Client: Which surface of the target does this nanobody cover?

Consultant: A mostly helical face of Csm2, a CRISPR system Cms protein from Thermococcus, where small residues lie among tyrosines and charged side chains. All structures and binding effects here are computed predictions, not experimental measurements.

Client: Both chains are numbered sequentially, without an antibody scheme.

The target is: MGYNSFQGGGYSRNRGYQGQRQPPGNDKIEEIKRSAKNFFEWSAQERLQNAMELGKYLSHNLKTNQIRRVLEIARRIHLEIRRGKERDFVDDVVRMRYLLAYAVGKTTNRNQREALKNFYEILDQMLDVIMKPKDSEDLKPAEKFEIFYDFLQAVVAYHKFYGGVD

The starting binder is: QVQLQESGGGLVQAGGSLRLSCAASGSISSALFMDWDRQAPGKQRELVATIFSNGGTNYADSVKGRFTISRDNAKNTVYLQMNSLKPEDTAVYYCNAFGFTSGGRLKDYWGQGTQVTVSS

What happens with F33Q plus F98K?

Consultant: Binder F33 rests on target V104 and G105, and F98 on target A101, V104, K117 and E121. The pair is computed to be strongly unfavorable. No reliable pose emerges, perhaps because polar side chains suit this largely nonpolar patch poorly, though neither mutation is isolated.

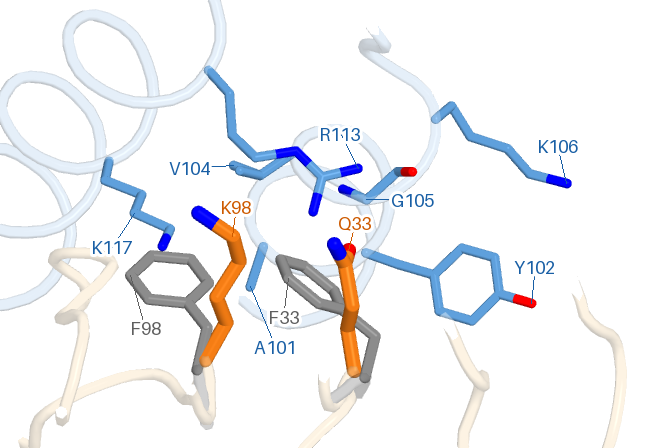
F33Q and F98K overlaid on the earlier pose near target A101, V104, G105 and K117, with old side chains gray, new ones orange and target residues blue. Here and below, any dashes link polar atoms that lie close in one sampled model; the text goes by what most predictions agree on, which may be fewer bonds.

Client: What about L32V with F52L?

Consultant: Binder L32 touches target A101 and Y102, while F52 covers target Y102, G105 and K106. This mutant is computed to be favorable and becomes the working design. V32 adds target Y98, and L52 gives up only K106. Smaller hydrophobic groups may fit better around Y102, but their separate contributions are unknown.

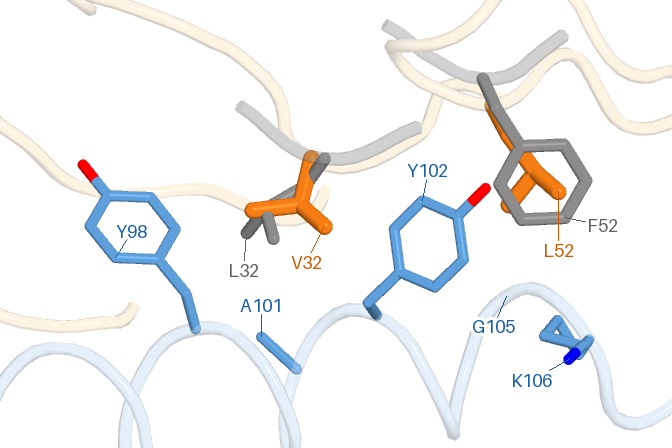
L32V and F52L with target Y98, A101, Y102, G105 and K106.

Client: And F98Y?

Consultant: Binder F98, in CDR3, sits among target A101, V104, K117 and E121. Adding a hydroxyl is computed to be very unfavorable. The binder shifts, and the ring keeps only A101 and K117, suggesting that the site has little room for a polar tip.

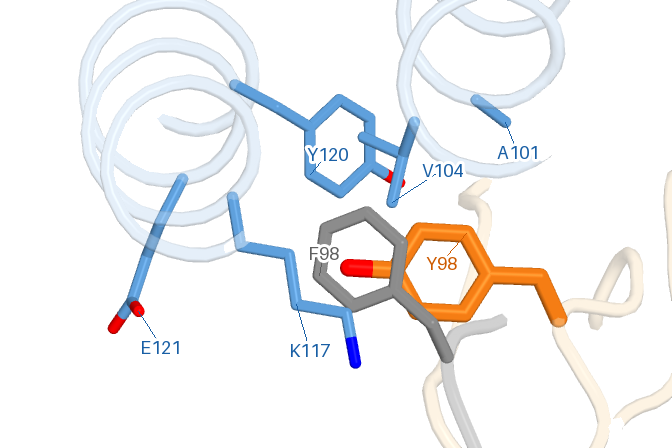
F98Y with target A101, V104, K117, Y120 and E121.

Client: How does G103S fare?

Consultant: This CDR3 glycine hydrogen-bonds through its backbone to target K132. Serine is computed to be unfavorable. It makes no lasting contact, and binder R105 trades a hydrogen bond with target Q125 for a salt bridge to D124, while nearing the like-charged R97. The loop may depend on glycine's flexibility.

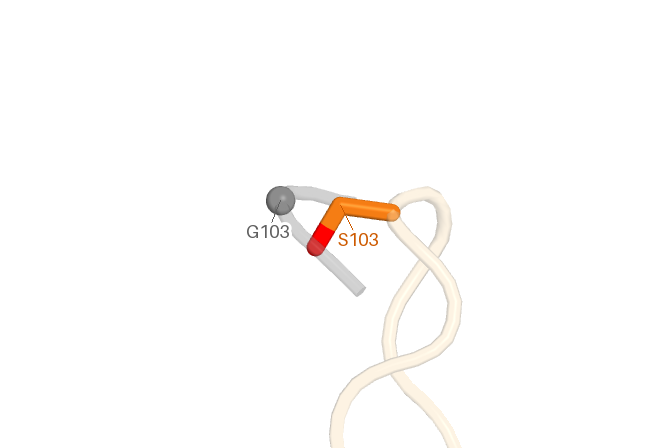
G103S, with no target residue near enough to draw.

Client: Suppose F98K comes with G103Y?

Consultant: Binder F98 contacts target A101, V104, K117 and E121, and G103 bonds to target K132. Together the mutations are computed to be highly unfavorable. In a shifted pose, K98 retains only A101 and Y103 finds no steady partner. Losing the ring and restricting the loop could both contribute.

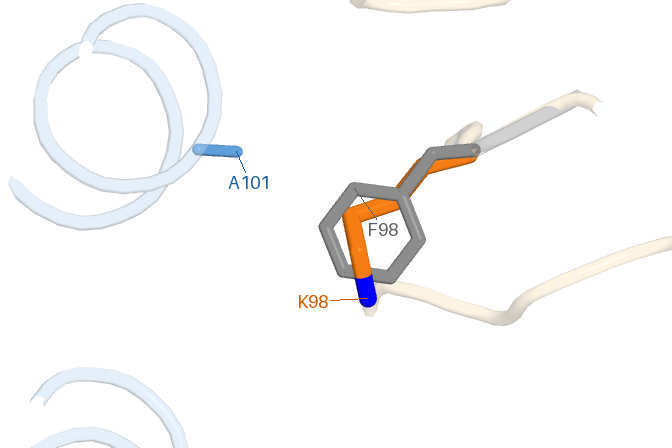
F98K beside target A101, with the old binder overlaid on the new pose.

Client: What do T50G and S53R do in CDR2?

Consultant: Binder T50 hydrogen-bonds to target R113, and S53 grazes target Y102. The computed effect is strongly unfavorable. The pose moves, G50 loses contact, and R53 only brushes target Y98 and Y102. A hydrogen bond seems to be exchanged for bulk that gains little.

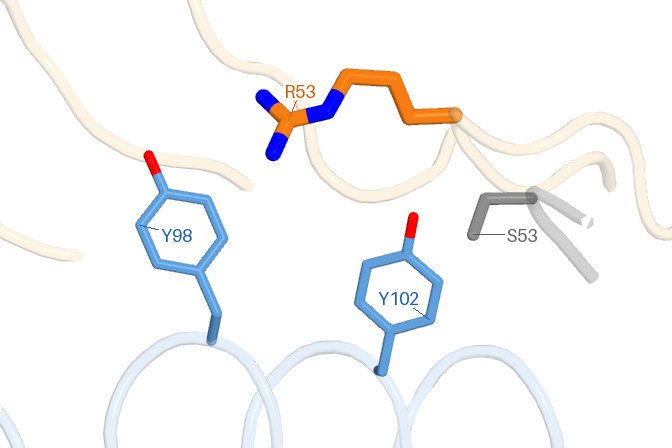
S53R with target Y98 and Y102.

Client: What about F100W?

Consultant: Binder F100, in CDR3, lies against target R97, Y98 and A101. Tryptophan is computed to be favorable, so it joins the working design. The pose adjusts, and W100 keeps those neighbors while also touching and hydrogen-bonding to target D124. The likely advantage is a broader ring with an NH donor, which phenylalanine lacks.

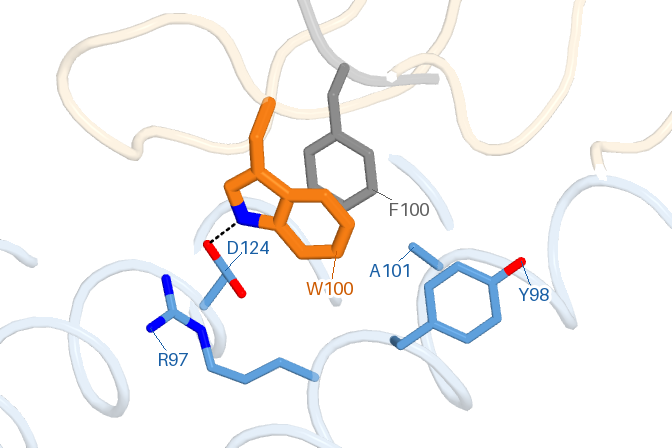
F100W with target R97, Y98, A101 and D124.

Client: And W100R together with D108I?

Consultant: Binder W100 has the contacts just described, and D108, also in CDR3, forms a salt bridge with target K117 near the like-charged E121. This mutant is computed to be very unfavorable, with no dependable pose. Arginine may be repelled by target R97, and isoleucine's side chain cannot bond to K117, but either explanation is conjecture.

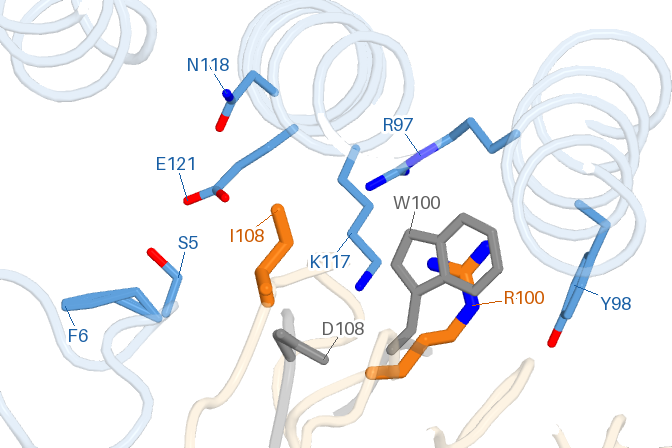
W100R and D108I with target residues including R97, Y98, K117 and E121.

Client: How about N54D with D108S?

Consultant: Binder N54, in CDR2, leans on target Y102 and hydrogen-bonds to it, while D108 pairs with target K117 beside E121. The combination is computed to be favorable, and both mutations enter the working design. D54 preserves the Y102 contacts, S108 hydrogen-bonds to K117, and a shift brings binder N58 onto target T108. Serine plausibly relieves repulsion from E121, although neither mutation can take sole credit.

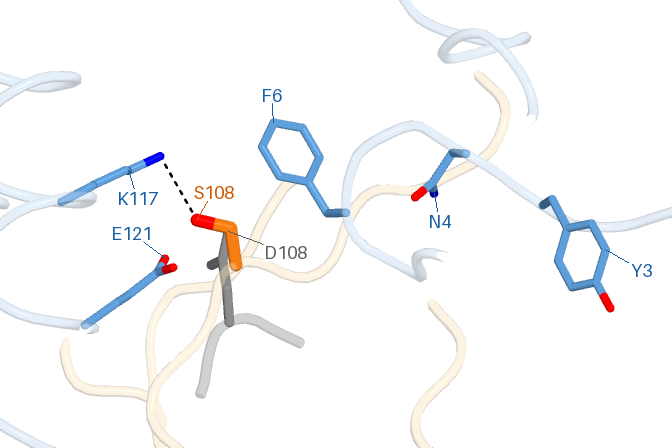
D108S with target Y3, N4, F6, K117 and E121.

Client: What does N58V do?

Consultant: Binder N58, in CDR2, now rests on target T108. Valine there is computed to be strongly unfavorable. It merely skims target G105, K106 and T108, and as the pose changes, binder W100 loses target A101 and D124. Asparagine may help set the angle of the whole binder.

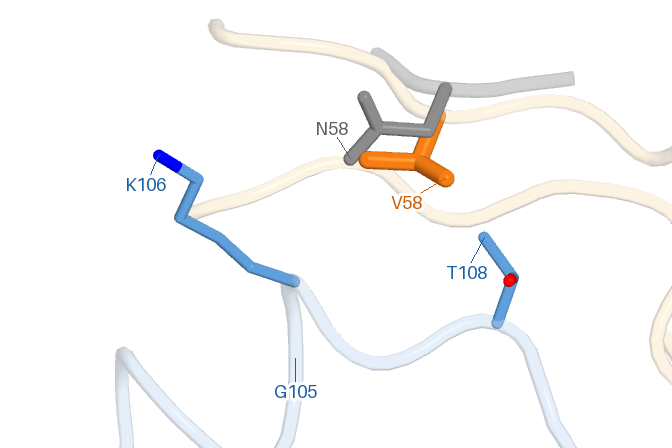
N58V with target G105, K106 and T108.

Client: And F33M?

Consultant: Binder F33, in CDR1, covers target V104, G105 and R113. The swap is computed to be highly unfavorable. Methionine misses G105, and the displaced binder loses contacts from V32 to target Y98 and from S108 to target K117. A flat ring probably covers the glycine better than a flexible chain.

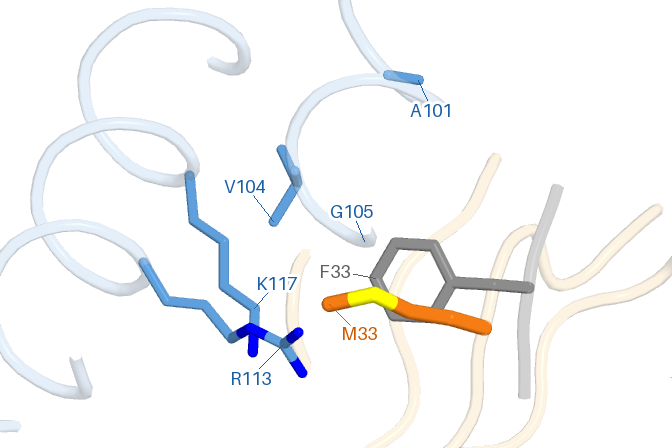
F33M with target A101, V104, G105, R113 and K117.

Client: What happens with L52G plus D54N?

Consultant: Binder L52 touches target Y102 and G105, and D54 bonds to that same tyrosine. This pair is computed to be very unfavorable. The pose shifts, and neither new residue holds a contact. Removing leucine's side chain may unseat CDR2, though the return to asparagine could matter too.

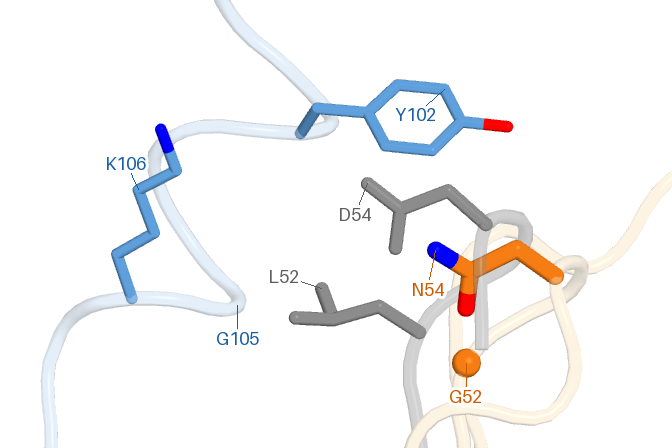
L52G and D54N with target Y102, G105 and K106.

Client: What about N58V with G104S?

Consultant: Binder N58 meets target T108, while G104, in CDR3, lightly touches target R97 and D124. The computed outcome is strongly unfavorable. V58 only grazes target G105 and T108, S104 has no stable contact, and binder W100 again parts from target A101 and D124. This resembles N58V alone, so serine's role is unclear.

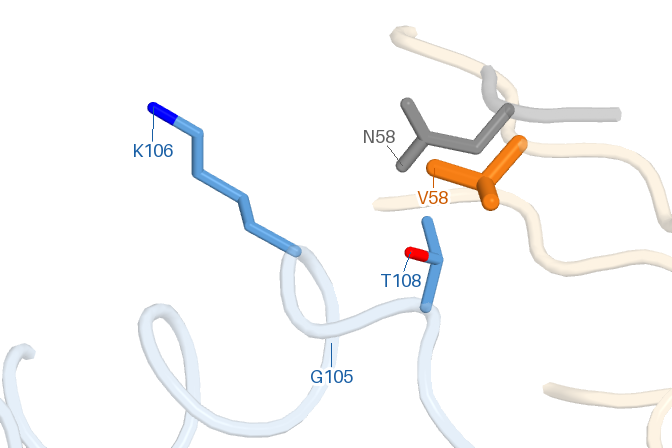
N58V near target G105, K106 and T108.

Client: And N58V with F98Y?

Consultant: Binder N58 sits on target T108, and F98 among target A101, V104, K117 and E121. The mutant is computed to be highly unfavorable. V58 keeps T108 in the altered pose, but the new tyrosine holds only K117, with a hydrogen bond. That bond apparently cannot replace the lost packing, and each mutation is also unfavorable alone.

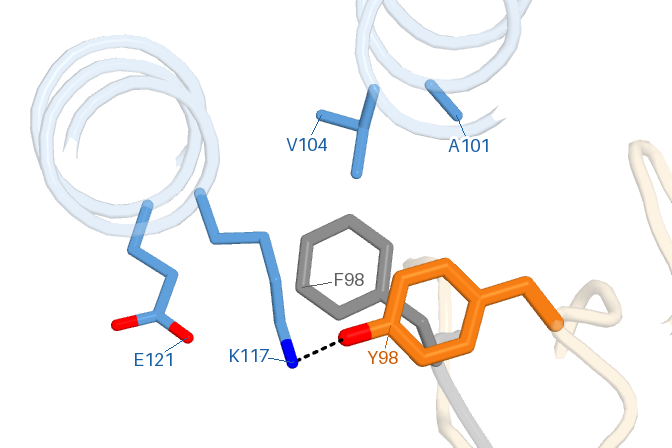
F98Y with target A101, V104, K117 and E121.

Client: How do S53Y and D54S fare?

Consultant: In the working design, binder S53 hydrogen-bonds to target Y98, and D54 bonds to and lies against target Y102. Replacing both is computed to be very unfavorable. The binder moves, Y53 makes no steady contact, and S54 keeps the hydrogen bond without the packing. Tyrosine may be too bulky here, but the two effects cannot be separated.

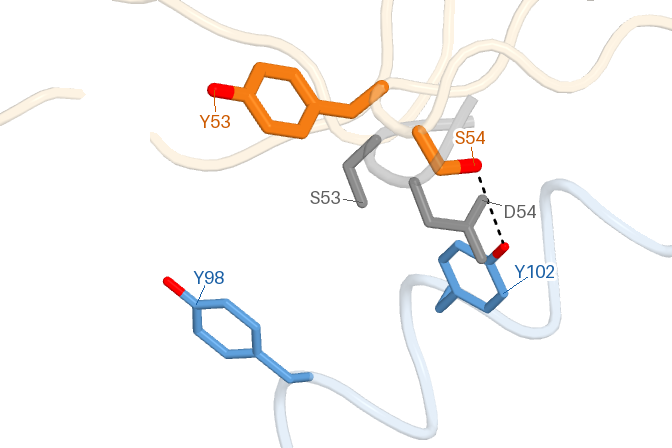
S53Y and D54S with target Y98 and Y102.

Client: Which design is best overall?

Consultant: The one carrying L32V, F52L, N54D, F100W and D108S. It is computed to be far more favorable than the start, with a confidently predicted interface.

Its sequence is: QVQLQESGGGLVQAGGSLRLSCAASGSISSAVFMDWDRQAPGKQRELVATILSDGGTNYADSVKGRFTISRDNAKNTVYLQMNSLKPEDTAVYYCNAFGWTSGGRLKSYWGQGTQVTVSS

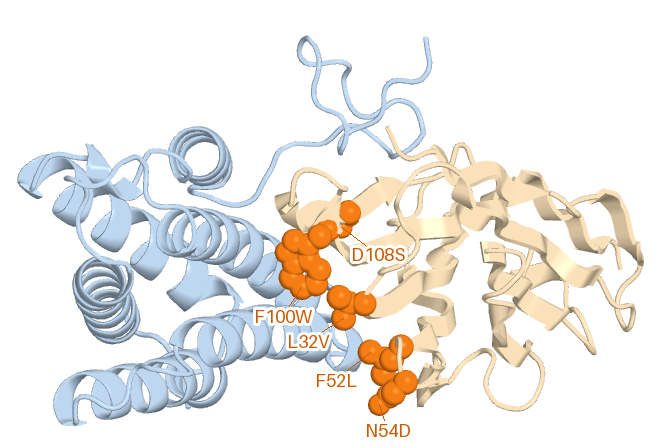
The whole final complex, with the target pale blue, the binder pale orange and side chains that differ from the start as orange spheres.

Client: So what does this target want from a binder?

Consultant: The predictions favor aromatic rings over the small target residues A101, V104 and G105. That means phenylalanine at binder positions 33 and 98, and tryptophan at 100, where it also bonds to target D124. Around target Y98 and Y102, they favor modest hydrophobic groups at binder 32 and 52, with small hydrogen-bonding residues at 53 and 54, though that evidence comes from paired mutations.

Polar contacts complete the modelled interface: binder D35 and T50 engage target R113, binder N58 rests on target T108, and a neutral S108 on the binder reaches target K117 without placing a negative charge beside E121.

The predictions argue against methionine at binder 33, tyrosine at 98, valine at 58 and, less strongly, serine at 103. Paired mutants also caution against glycine at 50 or 52, bulk at 53, and positive charge at 98 or 100. Even a conservative mutation can shift the modelled pose and cost distant contacts, so each is best judged across the whole interface.